Client: The target is the bacteriophage SP-beta YorD domain-containing protein from Paenibacillus.

Target sequence: MDLYLAIKHIFPSVQVDKDFVLLDKSDGKGPYIAVWNLDAPRPTEEELQAAWEACLEAEANKPPAEPDELEQLRKELADTKAALEDANGKLKTAGEETTNVQLALAEMYEQLLALKEGNPNG

Starting minibinder: SVVRALRYLIRVLREMIAAPPSPRMSPEEERAYRLIEELLREVTDPDEREIAQEIREIFLEILRMWAEAQ

Consultant: All structures and binding changes here are computed rather than measured, and reflect how a model judges each variant's interface.

Client: The first step is R34→D + E68→L, in the binder's second and third helices. What happens?

Consultant: Predicted binding is about the same. Binder R34 rests against target L115, and binder E68 against target V101, while neither replacement finds a lasting partner. Those contacts seem to contribute little. The starting design remains the template, the best design so far, on which the next edit is made.

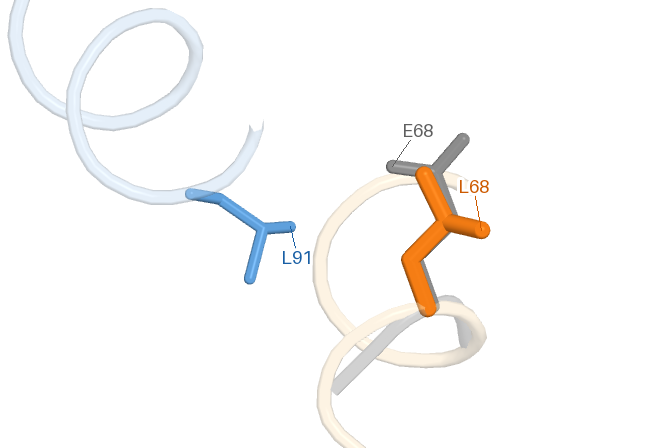
E68→L near target L91, with the old binder overlaid on the new pose, the old side chain gray, the new one orange and the target blue. These views use one predicted model apiece and draw its polar contacts as dashes; only those that persist from model to model count as bonds in the text.

Client: What about R4→L, early in the first helix?

Consultant: Predicted binding is stronger. The arginine has no stable contact, whereas leucine nestles against target L5 and E59. Binder S1 also gains backbone hydrogen bonds with the main chain of target E59, K62 and P63. A compact nonpolar side chain probably suits this patch and helps seat the binder's N-terminus. The edit joins the template.

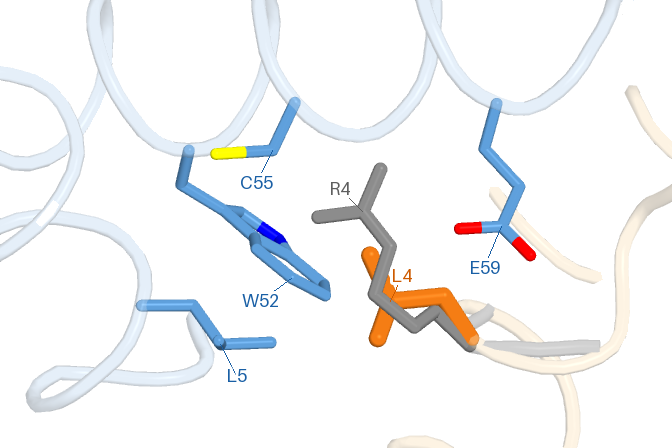
R4→L with target L5, W52, C55 and E59, the old binder overlaid on the new pose.

Client: And R11→H, further along that helix?

Consultant: It weakens predicted binding. Binder R11 forms a salt bridge with target D2, and histidine, shorter and mostly uncharged, holds on to nothing. Binder S1 also loses hydrogen bonds to target E59 and K62. Reach and positive charge both plausibly matter, and R11 stays.

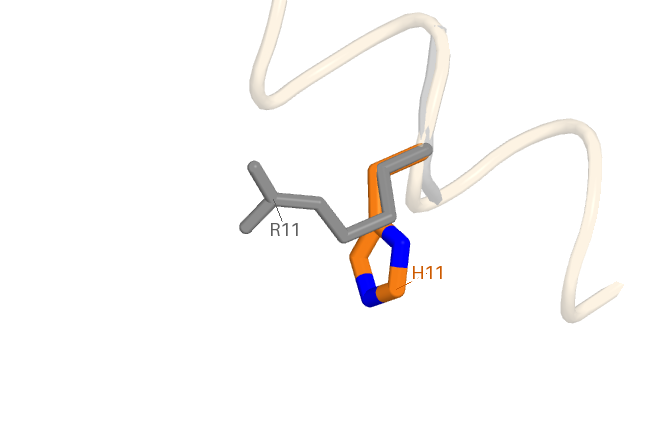
R11→H, the old binder overlaid on the new pose, with no target residue near enough to draw.

Client: How does V3→A fare, near the N-terminus?

Consultant: Predicted binding holds level. Valine touches target A65, E69 and L73, while alanine reaches only E69. Other contacts rearrange, including a new salt bridge from binder R7 to target E69, which may offset the loss. The template keeps V3.

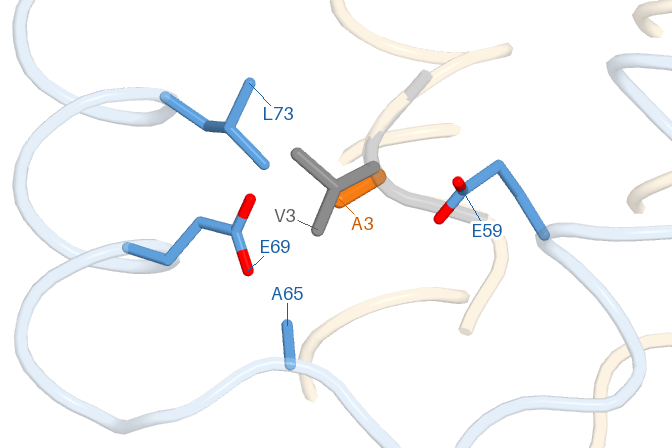
V3→A with target E59, A65, E69 and L73.

Client: What comes of Y8→A + E50→M, in the first and third helices?

Consultant: The pair gives weaker predicted binding and is dropped. Binder Y8 lies against target M1, D2 and W52 and hydrogen-bonds to the M1 backbone, while binder E50 forms a salt bridge with target R74. Neither replacement keeps these contacts, and the binder shifts, bringing its R41 to target Y4, V16 and D17. This step cannot separate the loss of the ring from the loss of the charge.

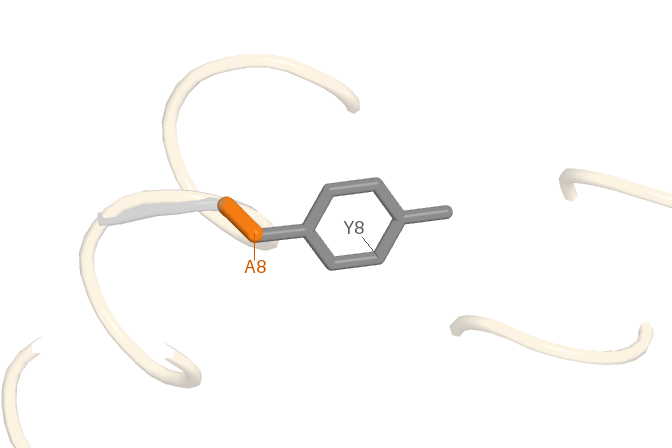
Y8→A, the old binder overlaid on the new pose, with no target residue within drawing range.

Client: What does P21→Q do, in the loop after the first helix?

Consultant: It leaves predicted binding essentially unchanged. Proline leans on target L91 and glutamine makes no lasting contact, so that interaction looks dispensable. The template retains P21.

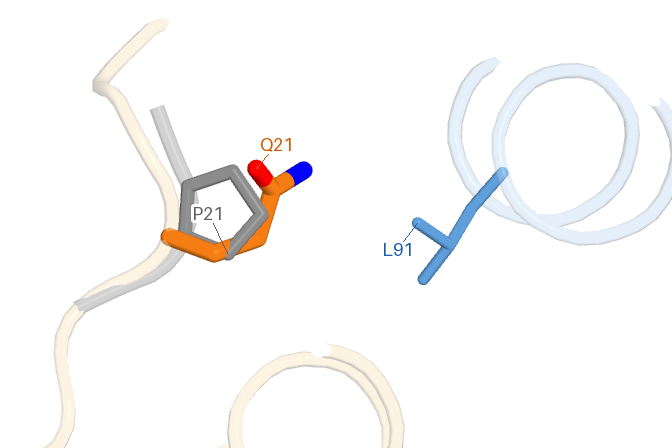
P21→Q beside target L91.

Client: And R31→G, in the second helix?

Consultant: Binding is predicted to be weaker, so R31 stays. Glycine gives up the arginine's contact with target Q49, and binder S1 loses hydrogen bonds to target E59 and K62. The cause could be the missing side chain, glycine's tendency to loosen a helix, or both.

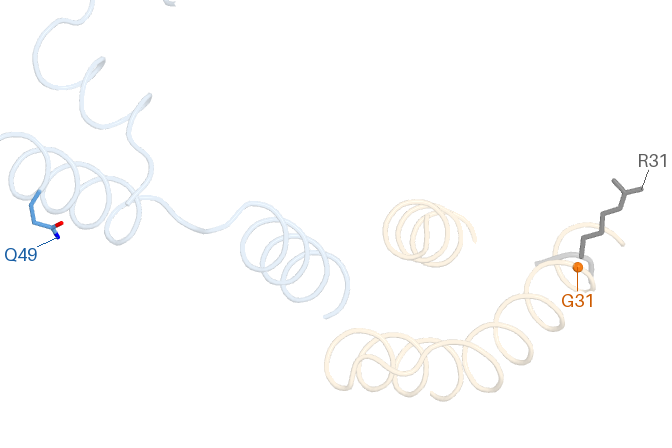
R31→G beside target Q49.

Client: What happens with L4→M?

Consultant: Predicted binding weakens. Methionine fails to hold leucine's place against target L5 and E59, the binder moves, and its S1 loses backbone bonds to target E59, K62 and P63. Being nonpolar is apparently not enough: branched leucine may fit where a longer, more flexible chain does not settle. L4 is retained.

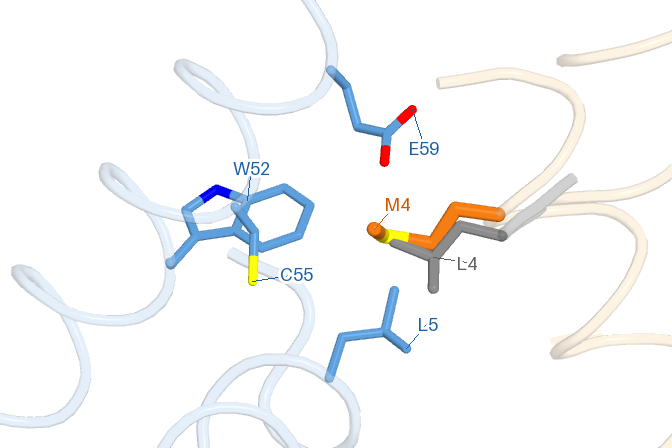
L4→M with target L5, W52, C55 and E59.

Client: How about E15→P, late in the first helix?

Consultant: Predicted binding is far weaker, and the edit is discarded. Binder E15 sits close to the similarly negative target D24. Proline removes that pairing but makes no stable contact, and the binder shifts, its S1 losing bonds to target E59 and K62. Proline lacks the backbone amide hydrogen a helix needs, so distortion probably outweighs any electrostatic relief.

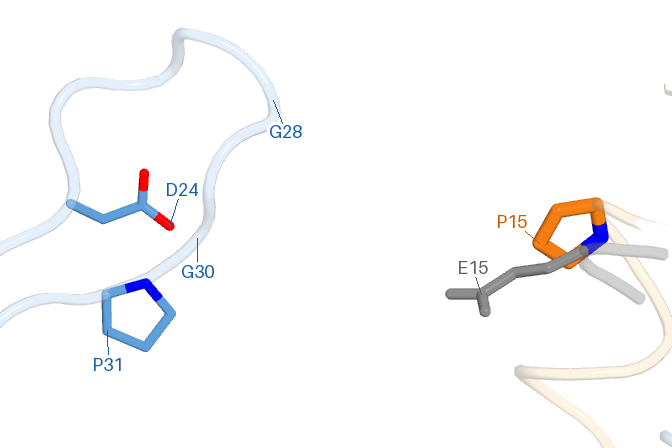
E15→P with target D24, G28, G30 and P31.

Client: And I17→V, near the end of that helix?

Consultant: The result is weaker predicted binding. Isoleucine spans target T80, A83 and L84, but valine, a carbon smaller, misses T80. Binder L13 loses touch with target T80 too. The extra bulk seems to keep the two helices snug, and the template keeps I17.

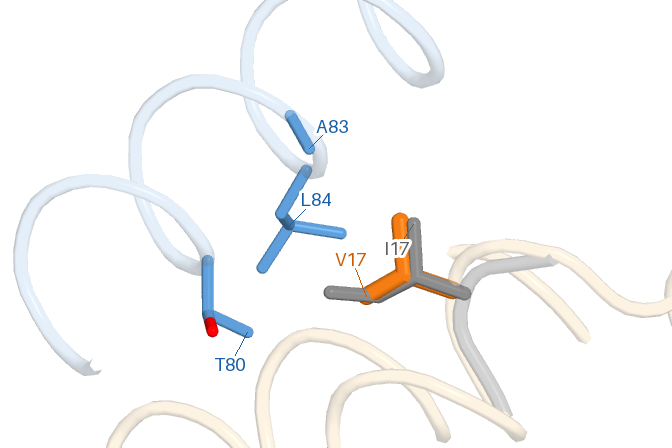
I17→V with target T80, A83 and L84, the old binder overlaid on the new pose.

Client: What about R14→Q, one turn earlier?

Consultant: There is no real change in predicted binding. Both side chains lie against target T80, and glutamine adds a hydrogen bond to it. Positive charge appears unnecessary here, but the new bond brings no evident gain, so R14 stays.

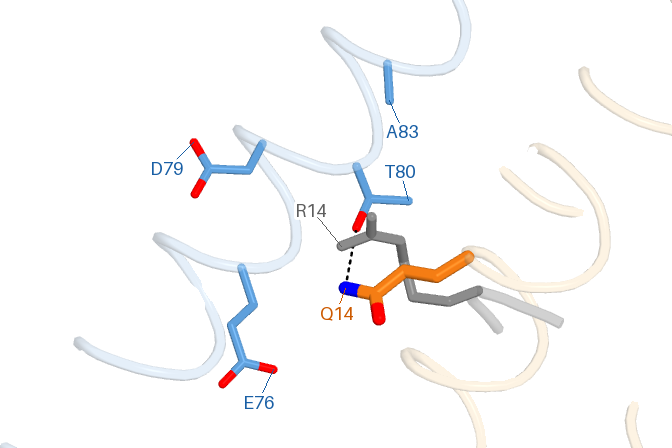
R14→Q with target E76, D79, T80 and A83.

Client: How does D47→G fare, at the start of the third helix?

Consultant: It makes predicted binding stronger and enters the template. Aspartate contacts target L70 and forms a salt bridge with target R74, while glycine only grazes them. Elsewhere, binder S1 gains a backbone bond to target A60, binder L4 reaches target C55, and binder R7 forms a salt bridge with target E76. The local losses don't explain the gain; perhaps removing the side chain lets the whole binder settle better.

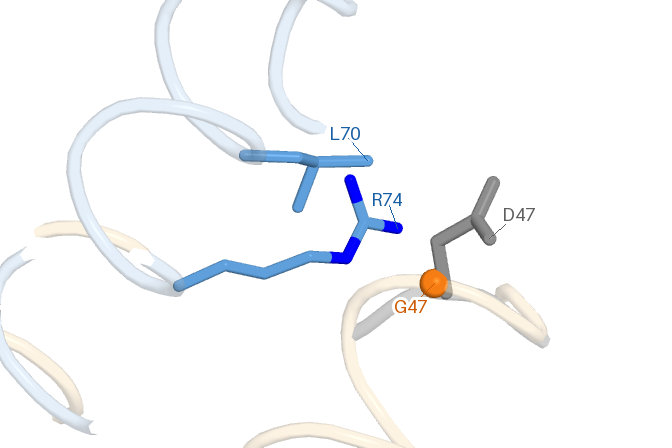
D47→G with target L70 and R74.

Client: And I51→Y, a turn further on?

Consultant: Predicted binding comes out weaker. Isoleucine sits among target L70, L73, R74 and L77. Tyrosine adds a hydrogen bond to the L70 backbone but loses L73, and binder D45 and E48 part from target P64. The ring may be too bulky for this leucine-rich surface. I51 remains.

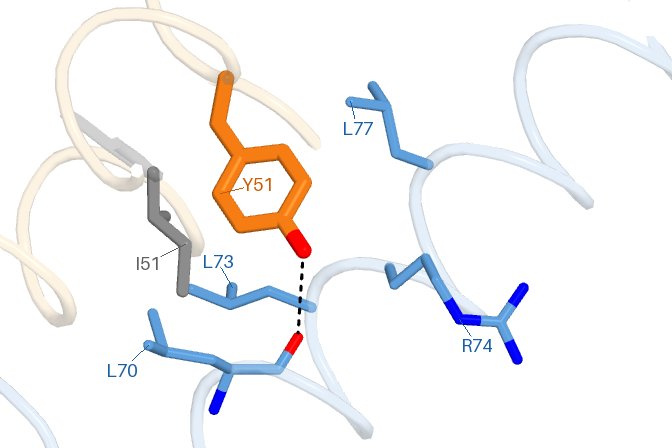
I51→Y with target L70, L73, R74 and L77.

Client: What does the neighbouring edit E50→Q do?

Consultant: Predicted binding stays much the same, and the template keeps E50. The salt bridge to target R74 dwindles to a glancing contact, so it seems expendable. That hints that losing Y8 was the costly part of Y8→A + E50→M, although both the template and the replacement differ here.

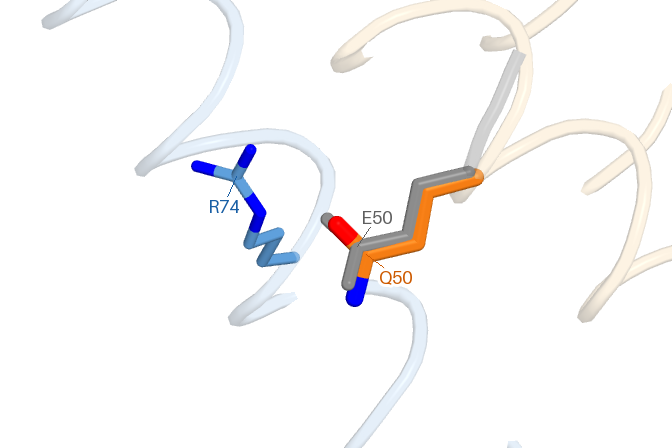
E50→Q beside target R74.

Client: And M65→L, near the binder's C-terminus?

Consultant: It makes little difference to predicted binding. Methionine stretches across target L84, A87, N88 and L91, while leucine covers only L84 and N88. Binder W66 picks up contacts with target L84 and L91, possibly compensating. The edit is not carried forward.

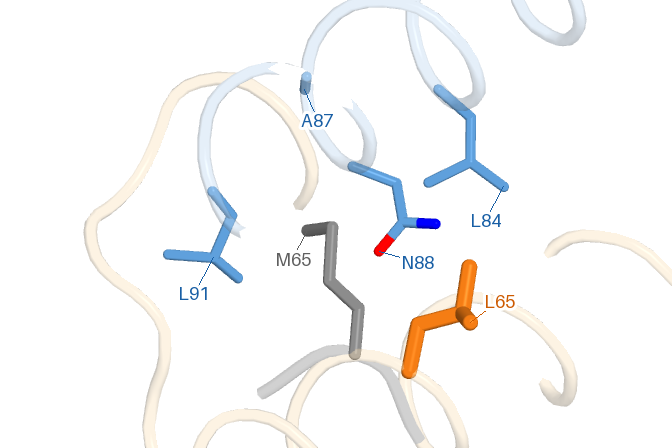
M65→L with target L84, A87, N88 and L91.

Client: What comes of L4→E?

Consultant: Predicted binding becomes far weaker. In this template, leucine lies against target L5, W52, C55 and E59. Glutamate keeps none of that, and binder S1 loses backbone bonds to target E59, A60 and K62. An acid is probably unwelcome in a largely nonpolar patch bordered by another glutamate. L4 stays.

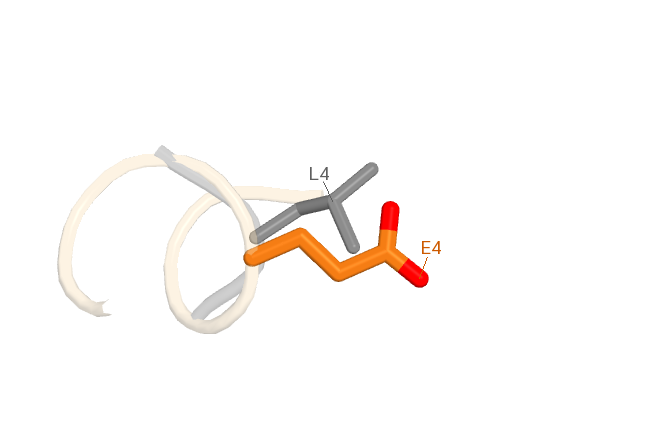
L4→E, the old binder overlaid on the new pose, with no target residue close enough to show.

Client: How about E15→R + D45→H, in the first helix and the loop before the third?

Consultant: Together they give stronger predicted binding, and both join the template. Arginine removes the negative charge beside target D24 and rests on target G30, while histidine keeps the aspartate's contact with target P64. Relief of repulsion is a plausible reason, since arginine, unlike proline, suits a helix. Neither edit appears alone, however, so neither can take the credit.

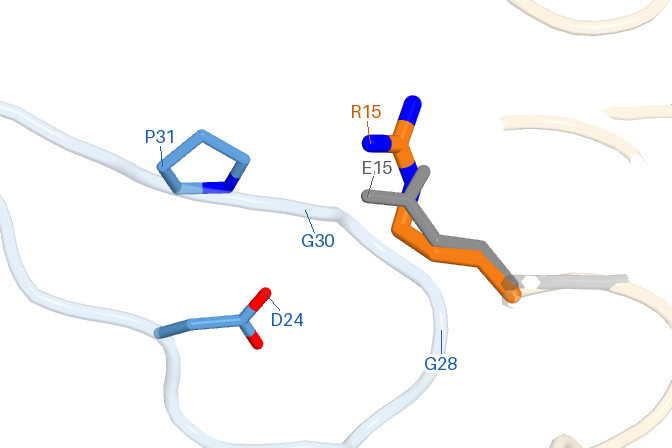
E15→R with target D24, G28, G30 and P31.

Client: What happens with L4→F + R31→T?

Consultant: Binding is predicted to be far weaker, and both edits are dropped. Phenylalanine keeps leucine's contacts with target L5 and E59 and adds W52, C55 and L56, while threonine loses target Q49. Binder S1 also loses its bond to target K62, and binder R15 leaves target G30. The ring may wedge the surfaces apart, but R31→G was unfavorable by itself, so either edit could be responsible.

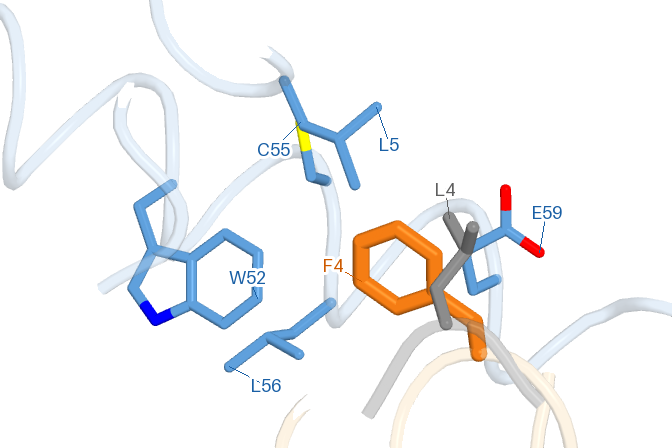
L4→F with target L5, W52, C55, L56 and E59.

Client: And R34→A, in the second helix?

Consultant: Predicted binding is about unchanged. In this template, neither arginine nor alanine engages the target consistently, which likely explains the indifference. R34 is kept.

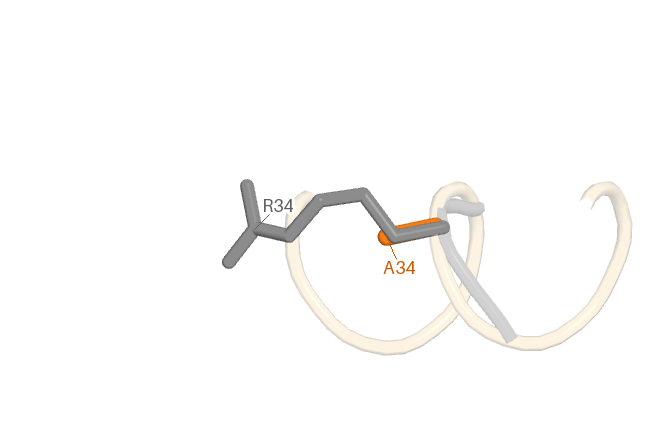
R34→A, with no target residue near enough to draw.

Client: Which design is best overall?

Consultant: The one carrying R4→L + E15→R + D45→H + D47→G. Its predicted binding is far stronger than the starting design's, and its interface is modelled with confidence.

Final sequence: SVVLALRYLIRVLRRMIAAPPSPRMSPEEERAYRLIEELLREVTHPGEREIAQEIREIFLEILRMWAEAQ

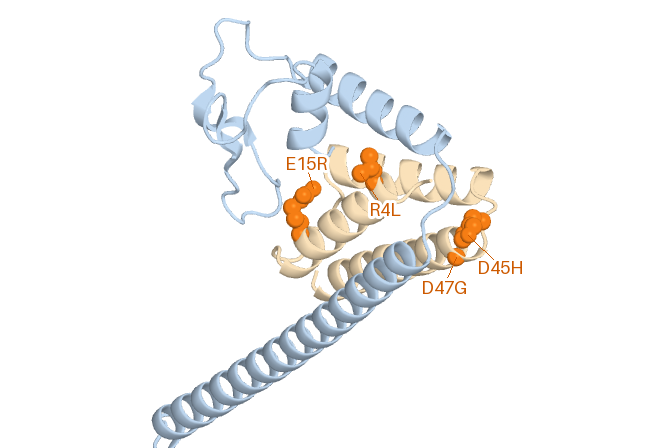
The whole final complex, with the target pale blue, the binder pale orange and the side chains that differ from the start as orange spheres.

Client: So what does this target want from a binder?

Consultant: The predictions favor holding both the target's N-terminal region and its long helix. For the former, they favor leucine at binder position 4, against target L5 and E59, with the binder's S1 backbone bonded to target E59, A60, K62 and P63. Most weakening steps lose some of that backbone pairing. They also favor a long positive side chain at binder position 11 for target D2, arginine at 31 against target Q49, and probably an aromatic ring at 8 against target M1 and W52.

Along the long helix, they favor well-fitted aliphatic side chains: binder I17 against target T80, A83 and L84, and binder I51 among target L70, L73 and L77. In the binder, glycine is preferred to aspartate at 47, and R15 with H45 to the original acids. Binder positions 3, 14, 21, 34, 50 and 65 each tolerate a substitution.

The predictions argue against charge or methionine at binder position 4, proline at 15, a smaller side chain at 17, glycine at 31 and a bulky ring at 51. Overall, they appear to reward the fit of the whole binder more than any single added contact.